Side-chain replacements in a minibinder against C-type lectin domain family 4 member A

Target sequence: MTSEVTYAEVRFKNEPQSLGTKSEPPAGKDWSCCPKNWTSFSSNCYFISTEQNIWDESEKRCSRMEAHLLVINTKDEQDIITRKLKLTSVYYVGLSDPEGKRHWQWVDQTPYNESATFWHRGEPNNPYERCVVLNVRSGEWGWNDVPCNDRHKSICKMMKIYL

Starting binder sequence: SIFDDYIRRARALARAEPPRSKRRNYYEILVAGIRRYMADEAAGKVPEEKLRAARARLMELMGKLFRDVGSMSEADVFEIADQADEAVSLLD

In silico complex, binder last:
């Protein structure tokens, strides 16, 4: 299956142009477009999935929406996204160690930067846990390694579509 | 405030649990949810109707927890923490 553009996204992009009349754009959002029910932050759109799937299926579902599992570049990005998450839930992100050698890899090939990681204290701690989730421990969001065949919610990320 | 008391008592419940246990984590999540409510109330930017609804729900959940905790399973404690988080998430 190829990726699908939601009807809401298509309707948003076509409506302003097809009318032939300029309207005042929404403040701070006139040059970018996110699908309906996605969260906007900076130059990206984020989708919080409530379906629980293994890591590979979660990534495939993001890809069908022309996105990828969340890649966390900054603490500010993580803080904004986790504010919208349920404290009791666990969410896959786009970080994995496919060879089991502690060579963590982001799905979009962003270099893994050890200075910009947000592991819970004592993590990663299990060589058989090769996928990464966001979860709460001691009242704080952070990263934890988990088996990739565990079922969890997930977060997708894509770049905004410039108009 | 009553929410400061809730936090103190929930932290005591957490300390009685083994480190890294799920039950301990659920109490700590509950504390985090109560603190989110208190921060939103103090900021004064949430409509009074929403604050009143969240306050009432948190008081109901905390009352149930402290009354019944001795007979609650781990799943019961999870449910309390989950419902408290849901009530506070509606403030956003």
């Amino acid at each position: 299956m190829t990726s699908e553009v939601t009807y809401a996204e298509v309707r948003f992009k076509n409506e302003p142009q097809s009318l032939g009349t300029k309207s005042e754009p929404p403040a701070g959002k006139d040059w970018s477009c996110c699908p309906k029910n996605w969260t906007s932050f900076s130059s990206n759109c984020y989708f919080i999935s409530t379906e629980q799937n293994i890591w590979d299926e979660s990534e495939k579902r993001c890809s069908r929406m022309e996105a990828h599992l969340l890649v966390i570049n900054t603490k500010d990005e993580q803080d904004i996204i986790t504010r919208k998450l349920k404290l009791t839930s666990v969410y896959y992100v786009g970080l994995s160690d496919p060879e089991g050698k502690r060579h963590w890899q982001w799905v979009d090939q962003t270099p893994y930067n050890e200075s910009a990681t947000f592991w819970h204290r004592g993590e990663p701690n299990n060589p058989y846990e090769r996928c990464v989730v966001l979860n709460v421990r001691s009242g704080e969001w952070g990263w934890n390694d988990v088996p990739c065949n565990d079922r969890h919610k997930s977060i997708c990320k894509m770049m905004k579509i410039y108009l | 405030s009553i929410f400061d008391d809730y936090i103190r008592r929930a932290r005591a419940l957490a300390r009685a649990e083994p480190p890294r246990s799920k039950r301990r984590n659920y109490y700590e999540i509950l504390v985090a949810g109560i603190r989110r409510y208190m921060a939103d109330e103090a900021a004064g930017k949430v409509p009074e109707e929403k604050l009143r609804a969240a306050r009432a729900r948190l008081m109901e959940l905390m009352g149930k927890l402290f009354r019944d905790v001795g007979s609650m399973s781990e799943a019961d404690v999870f449910e309390i923490a989950d419902q408290a988080d849901e009530a506070v998430s509606l403030l956003d």

All structures and binding changes described here were computed from predicted interfaces, not measured.

1. Ala32Gly was predicted to diminish binding sharply. Ala32, in the binder's second helix, had grazed target Leu87 and Gly139, and the variant could not be placed reliably. Glycine removes a methyl group and favors helix less, which may have loosened this surface. The starting sequence remained the working design.

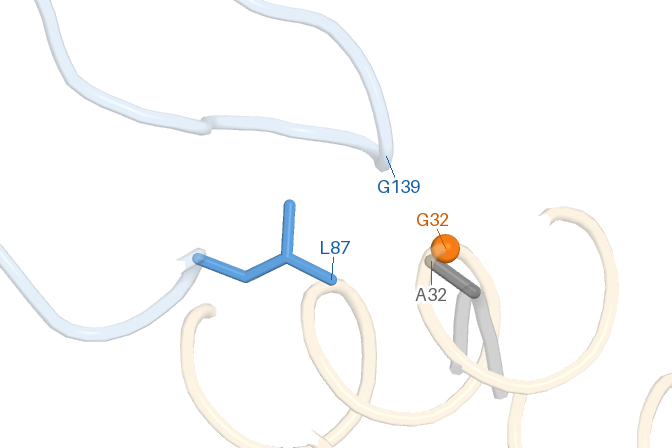
Ala32Gly near target Leu87 and Gly139, with the old side chain in gray, the new in orange and target residues in blue. Dashes in these pictures mark polar contacts in a single prediction; a bond that most other predictions lack is treated as absent in the text.

2. Ala81Glu was predicted to be strongly deleterious and was dropped. Ala81, in the fourth helix, had lightly touched target Thr88. No dependable binding arrangement emerged with glutamate, perhaps because a long, charged side chain did not fit there.

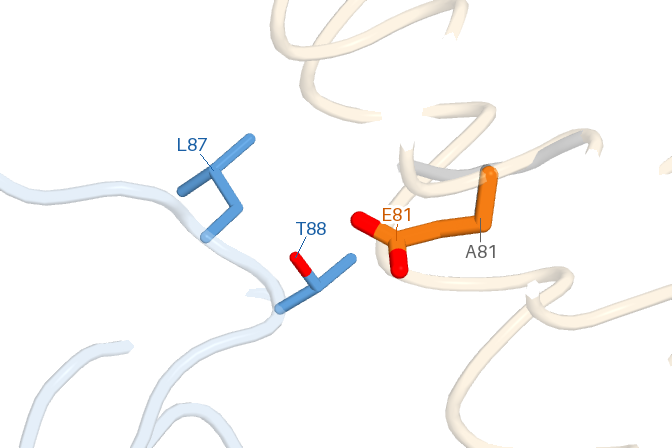
Ala81Glu laid onto the earlier design's pose, beside target Leu87 and Thr88.

3. Asp92Asn was predicted to boost binding and entered the working design. Both residues, at the binder's C-terminus, only brushed target Arg83, so the local contact did not explain the gain from removing a charge. Elsewhere, binder Ala32 settled against target Leu87, and binder Arg36 gained a hydrogen bond to the backbone of target Thr82.

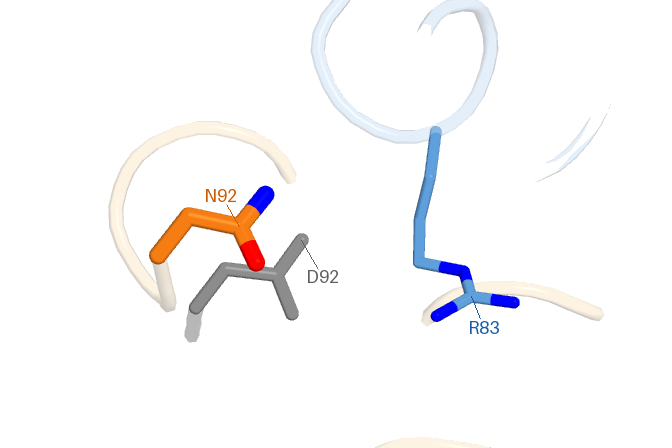
Asp92Asn near target Arg83.

4. For Asn25Glu, the prediction was greatly diminished binding, and asparagine stayed. Asn25, in the second helix, had hydrogen-bonded to the backbone of target Val136, whereas the variant's placement was uncertain. Glutamate is longer and, unlike an amide, cannot ordinarily donate a hydrogen bond to a backbone carbonyl.

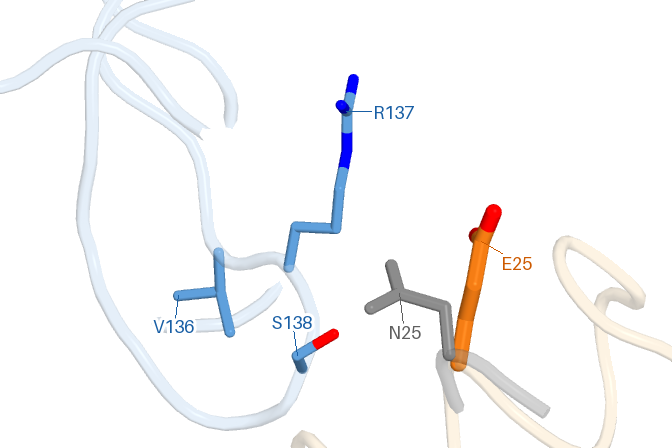
Asn25Glu with target Val136, Arg137 and Ser138.

5. Glu28Arg was predicted to be highly deleterious and was discarded. Glu28, in the second helix, had rested against target Ser138 and hydrogen-bonded to its backbone. Arginine gave no trustworthy complex. A carboxylate can accept a bond from a backbone NH, which arginine's side chain cannot, and positive charge may also have been unwelcome near target Arg137.

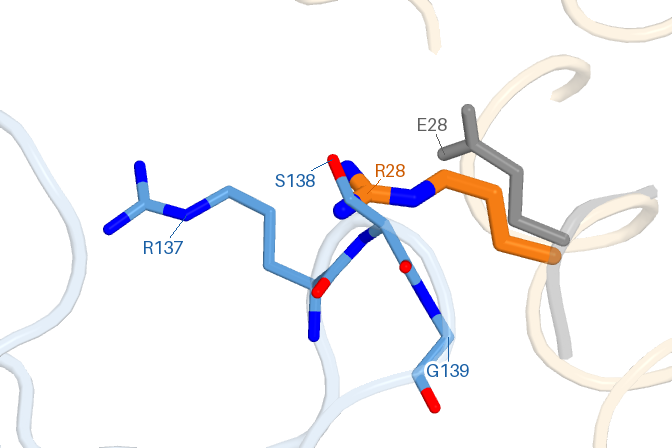
Glu28Arg laid onto the earlier design's pose, with target Arg137, Ser138 and Gly139.

6. Asn25Leu was predicted to diminish binding and was not kept. Leucine merely skimmed target Val136, without the hydrogen bond, and the binder shifted. Binder Val31 met target Gly139, and binder Arg35 formed a salt bridge with target Glu140. However, binder Ala32 left target Leu87, while binder Arg36 lost its bonds to the backbone of target Thr82 and Leu85 and approached the like-charged target Arg83. The polar amide apparently helped position the helix.

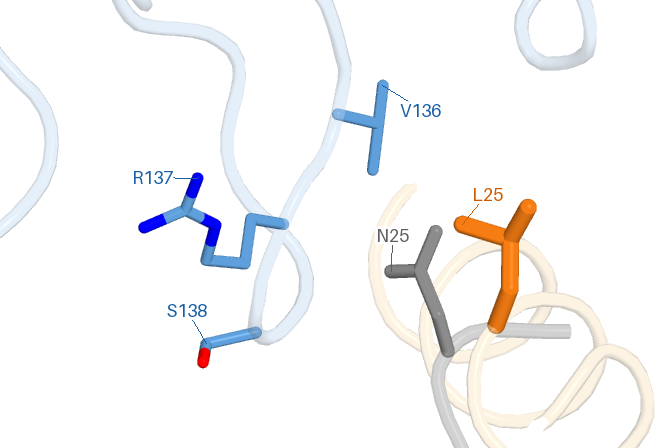
Asn25Leu with target Val136, Arg137 and Ser138.

7. A large loss of binding was predicted for Glu86Met, which was set aside. Binder Glu86, in the fourth helix, had formed a salt bridge with target Lys86. With uncharged methionine, the binder's position could not be established, suggesting that this charge pair helped anchor it.

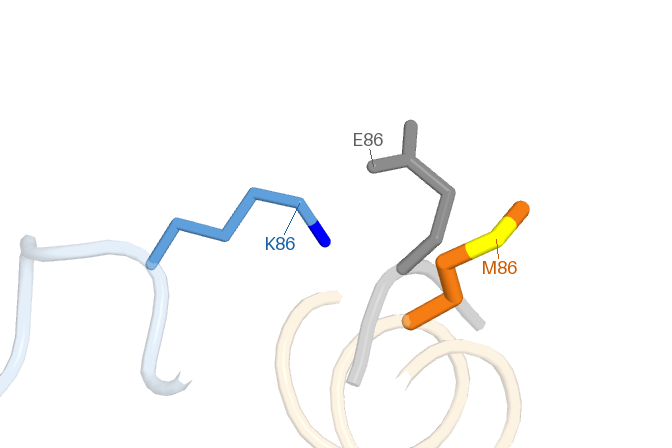
Binder Glu86Met beside target Lys86.

8. Asn25Gln was predicted to be deleterious, leaving the working design unchanged. Glutamine kept the amide but made no lasting target contact. The binder shifted, with the same losses at its Ala32 and Arg36 as in step 6, and Arg36 again neared target Arg83. New contacts from binder Val31 to target Gly139 and binder Asp40 to target Arg83 did not compensate. Together, the three replacements suggested that this position needed both asparagine's polarity and its short reach.

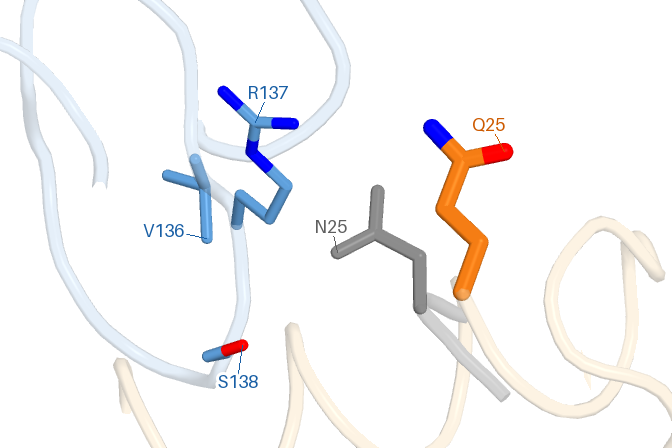
Asn25Gln with target Val136, Arg137 and Ser138.

9. Asp85His was predicted to diminish binding severely and was rejected. Binder Asp85, in the fourth helix, had lain against target Lys86 and Leu87, forming a salt bridge with the former and a hydrogen bond to the latter's backbone. Histidine yielded no credible placement; its ring may have been too bulky so near the target loop.

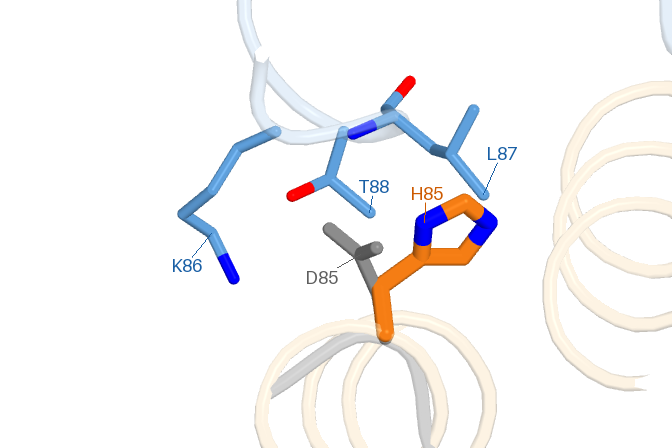
Asp85His laid onto the earlier design's pose, with target Lys86, Leu87 and Thr88.

10. Glu28Lys was predicted to be strongly deleterious, so glutamate was retained. The variant had no well-defined binding mode to replace Glu28's contacts with target Ser138. Alongside step 5, this suggested that long, positive side chains suited the site poorly.

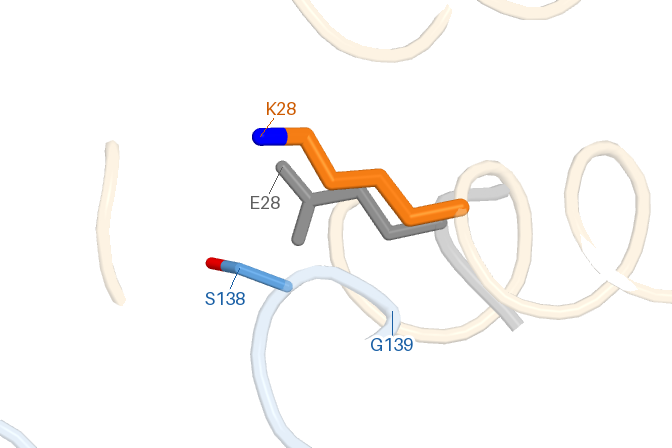
Glu28Lys near target Ser138 and Gly139.

11. Phe78Ser was predicted to diminish binding and was not carried forward. Phe78, in the fourth helix, had leaned on target Thr88, which serine did not consistently reach. The binder moved, gaining contacts from its Glu28, Val31 and Arg35 to target Gly139 and Glu140. It lost those from its Asn25, Ala32 and Arg36 to target Val136, Leu87 and Thr82, respectively. The aromatic ring probably steadied that end of the interface.

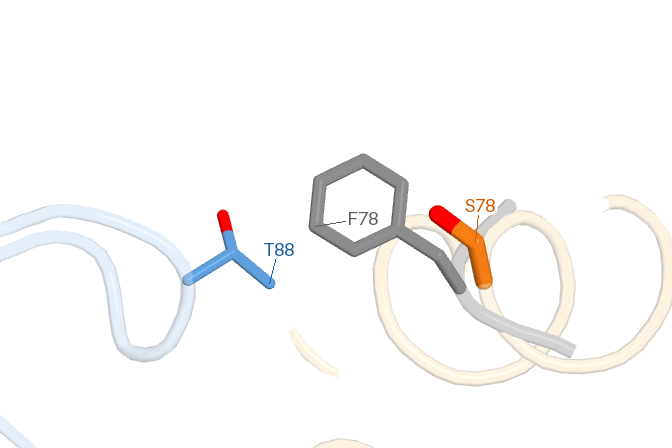
Phe78Ser near target Thr88.

12. Asp85Ser was predicted to boost binding substantially and joined the working design. Serine still nestled against target Lys86 and Leu87, though without aspartate's salt bridge or hydrogen bond. Binder Asp40 gained a salt bridge with target Arg83, and binder Asn92 met target Lys84. Binder Arg20 moved away from the like-charged target Arg137, while binder Asp82 lost its packing against target Thr88. Given the histidine result, small size probably mattered more here than charge.

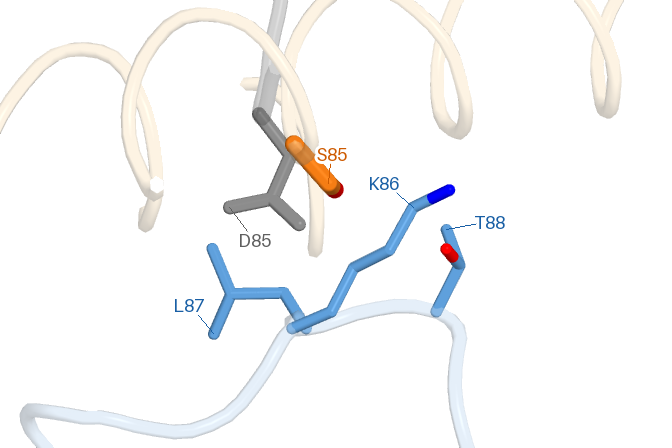
Asp85Ser with target Lys86, Leu87 and Thr88.

13. Ile29Leu was predicted to be markedly deleterious and was abandoned. Ile29, in the second helix, had contacted target Leu87, Thr88 and Val136; leucine missed Thr88. Binder Asn25 lost its bonds to the backbone of target Val136 and Ser138, and the bridge from binder Asp40 to target Arg83 disappeared. As the two side chains are equally sized, isoleucine's branching near the backbone probably fitted this patch better.

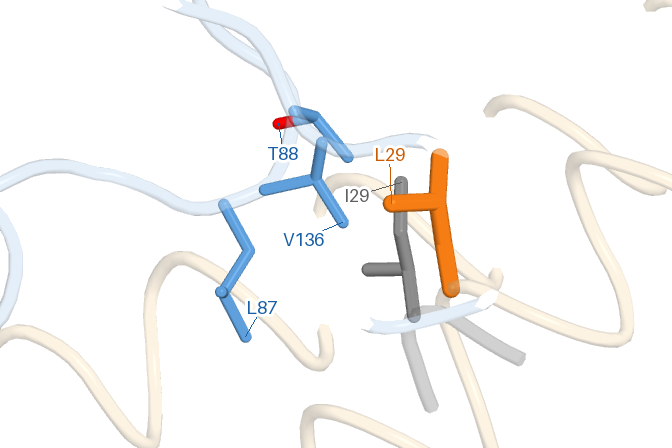
Ile29Leu with target Leu87, Thr88 and Val136.

14. The replacement Phe78Tyr was predicted to be beneficial and was adopted. Tyrosine preserved the ring's contact with target Thr88. Binder Glu28 and Arg35 gained hydrogen bonds to the backbone of target Gly139, which binder Val31 also touched. Binder Asn25 lost both backbone bonds, showing that a favorable prediction did not always require them, and binder Arg36 lost its bond to target Leu85. No direct bond from the added hydroxyl explained the gain.

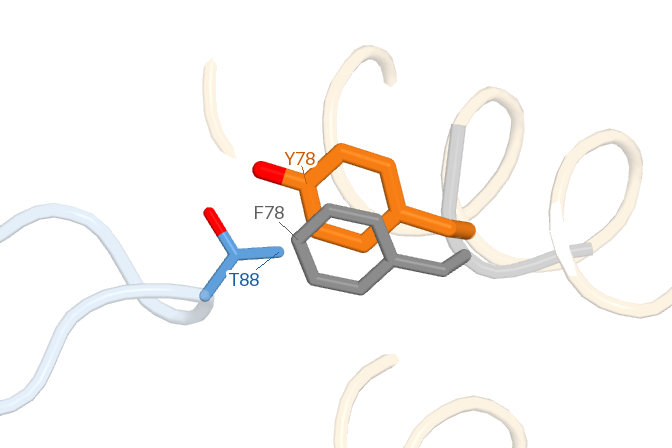
Phe78Tyr beside target Thr88.

15. Met59Glu was predicted to be essentially neutral, and methionine stayed. Neither residue, in the third helix, maintained contact with the target. The hydrogen bond from binder Arg35 to target Gly139 was lost with little apparent cost.

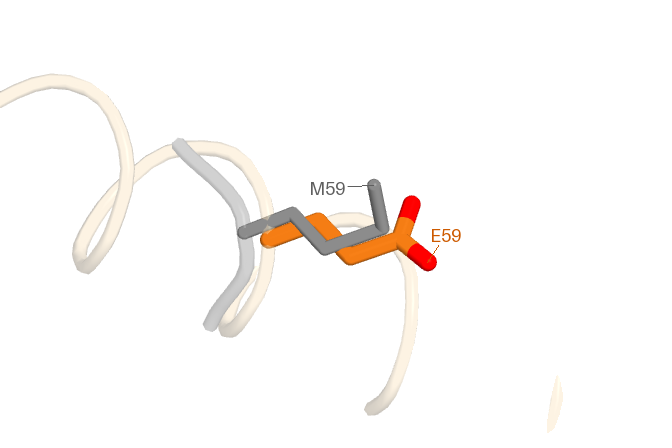
Met59Glu, with no target residue close enough to be drawn.

The best design combined Asp92Asn, Asp85Ser and Phe78Tyr. It was predicted to bind far better than the starting design, with a confidently modelled interface.

Final binder sequence: SIFDDYIRRARALARAEPPRSKRRNYYEILVAGIRRYMADEAAGKVPEEKLRAARARLMELMGKLFRDVGSMSEADVYEIADQASEAVSLLN

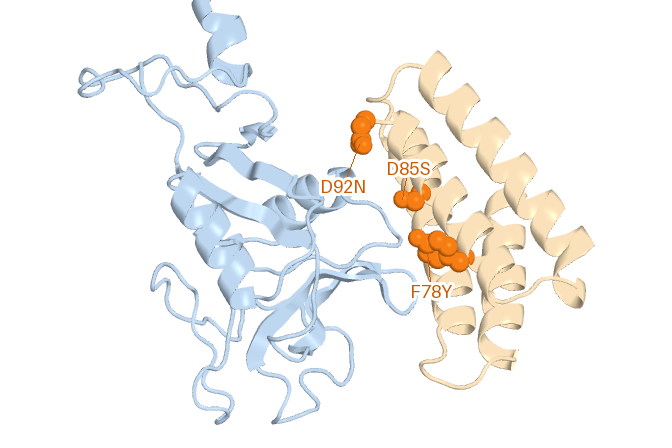
The final complex, with the target in pale blue, the binder in pale orange and side chains differing from the start as orange spheres.

Overall, the predictions favored a close fit of the second and fourth helices to two target loops. Around target Leu87, Thr88 and Val136, they favored branched Ile29, an aromatic residue at binder position 78, preferably tyrosine, and small Ala32, Ala81 and Ser85; in the final model, Ser85 hydrogen-bonded to the Leu87 backbone. Target Lys86 was met by acidic binder Asp82 and Glu86, and target Arg83 by binder Asp40 and neutral Asn92. Near target Ser138 to Glu140, the predictions favored acidic Glu28 and short, polar Asn25, although the latter's bonds did not persist, while binder Arg35 paired with Glu140. They disfavored longer or nonpolar side chains at binder position 25, positive charge at 28, leucine at 29, glycine at 32, loss of the ring at 78, bulkier residues at 81 or 85, and loss of the acid at 86.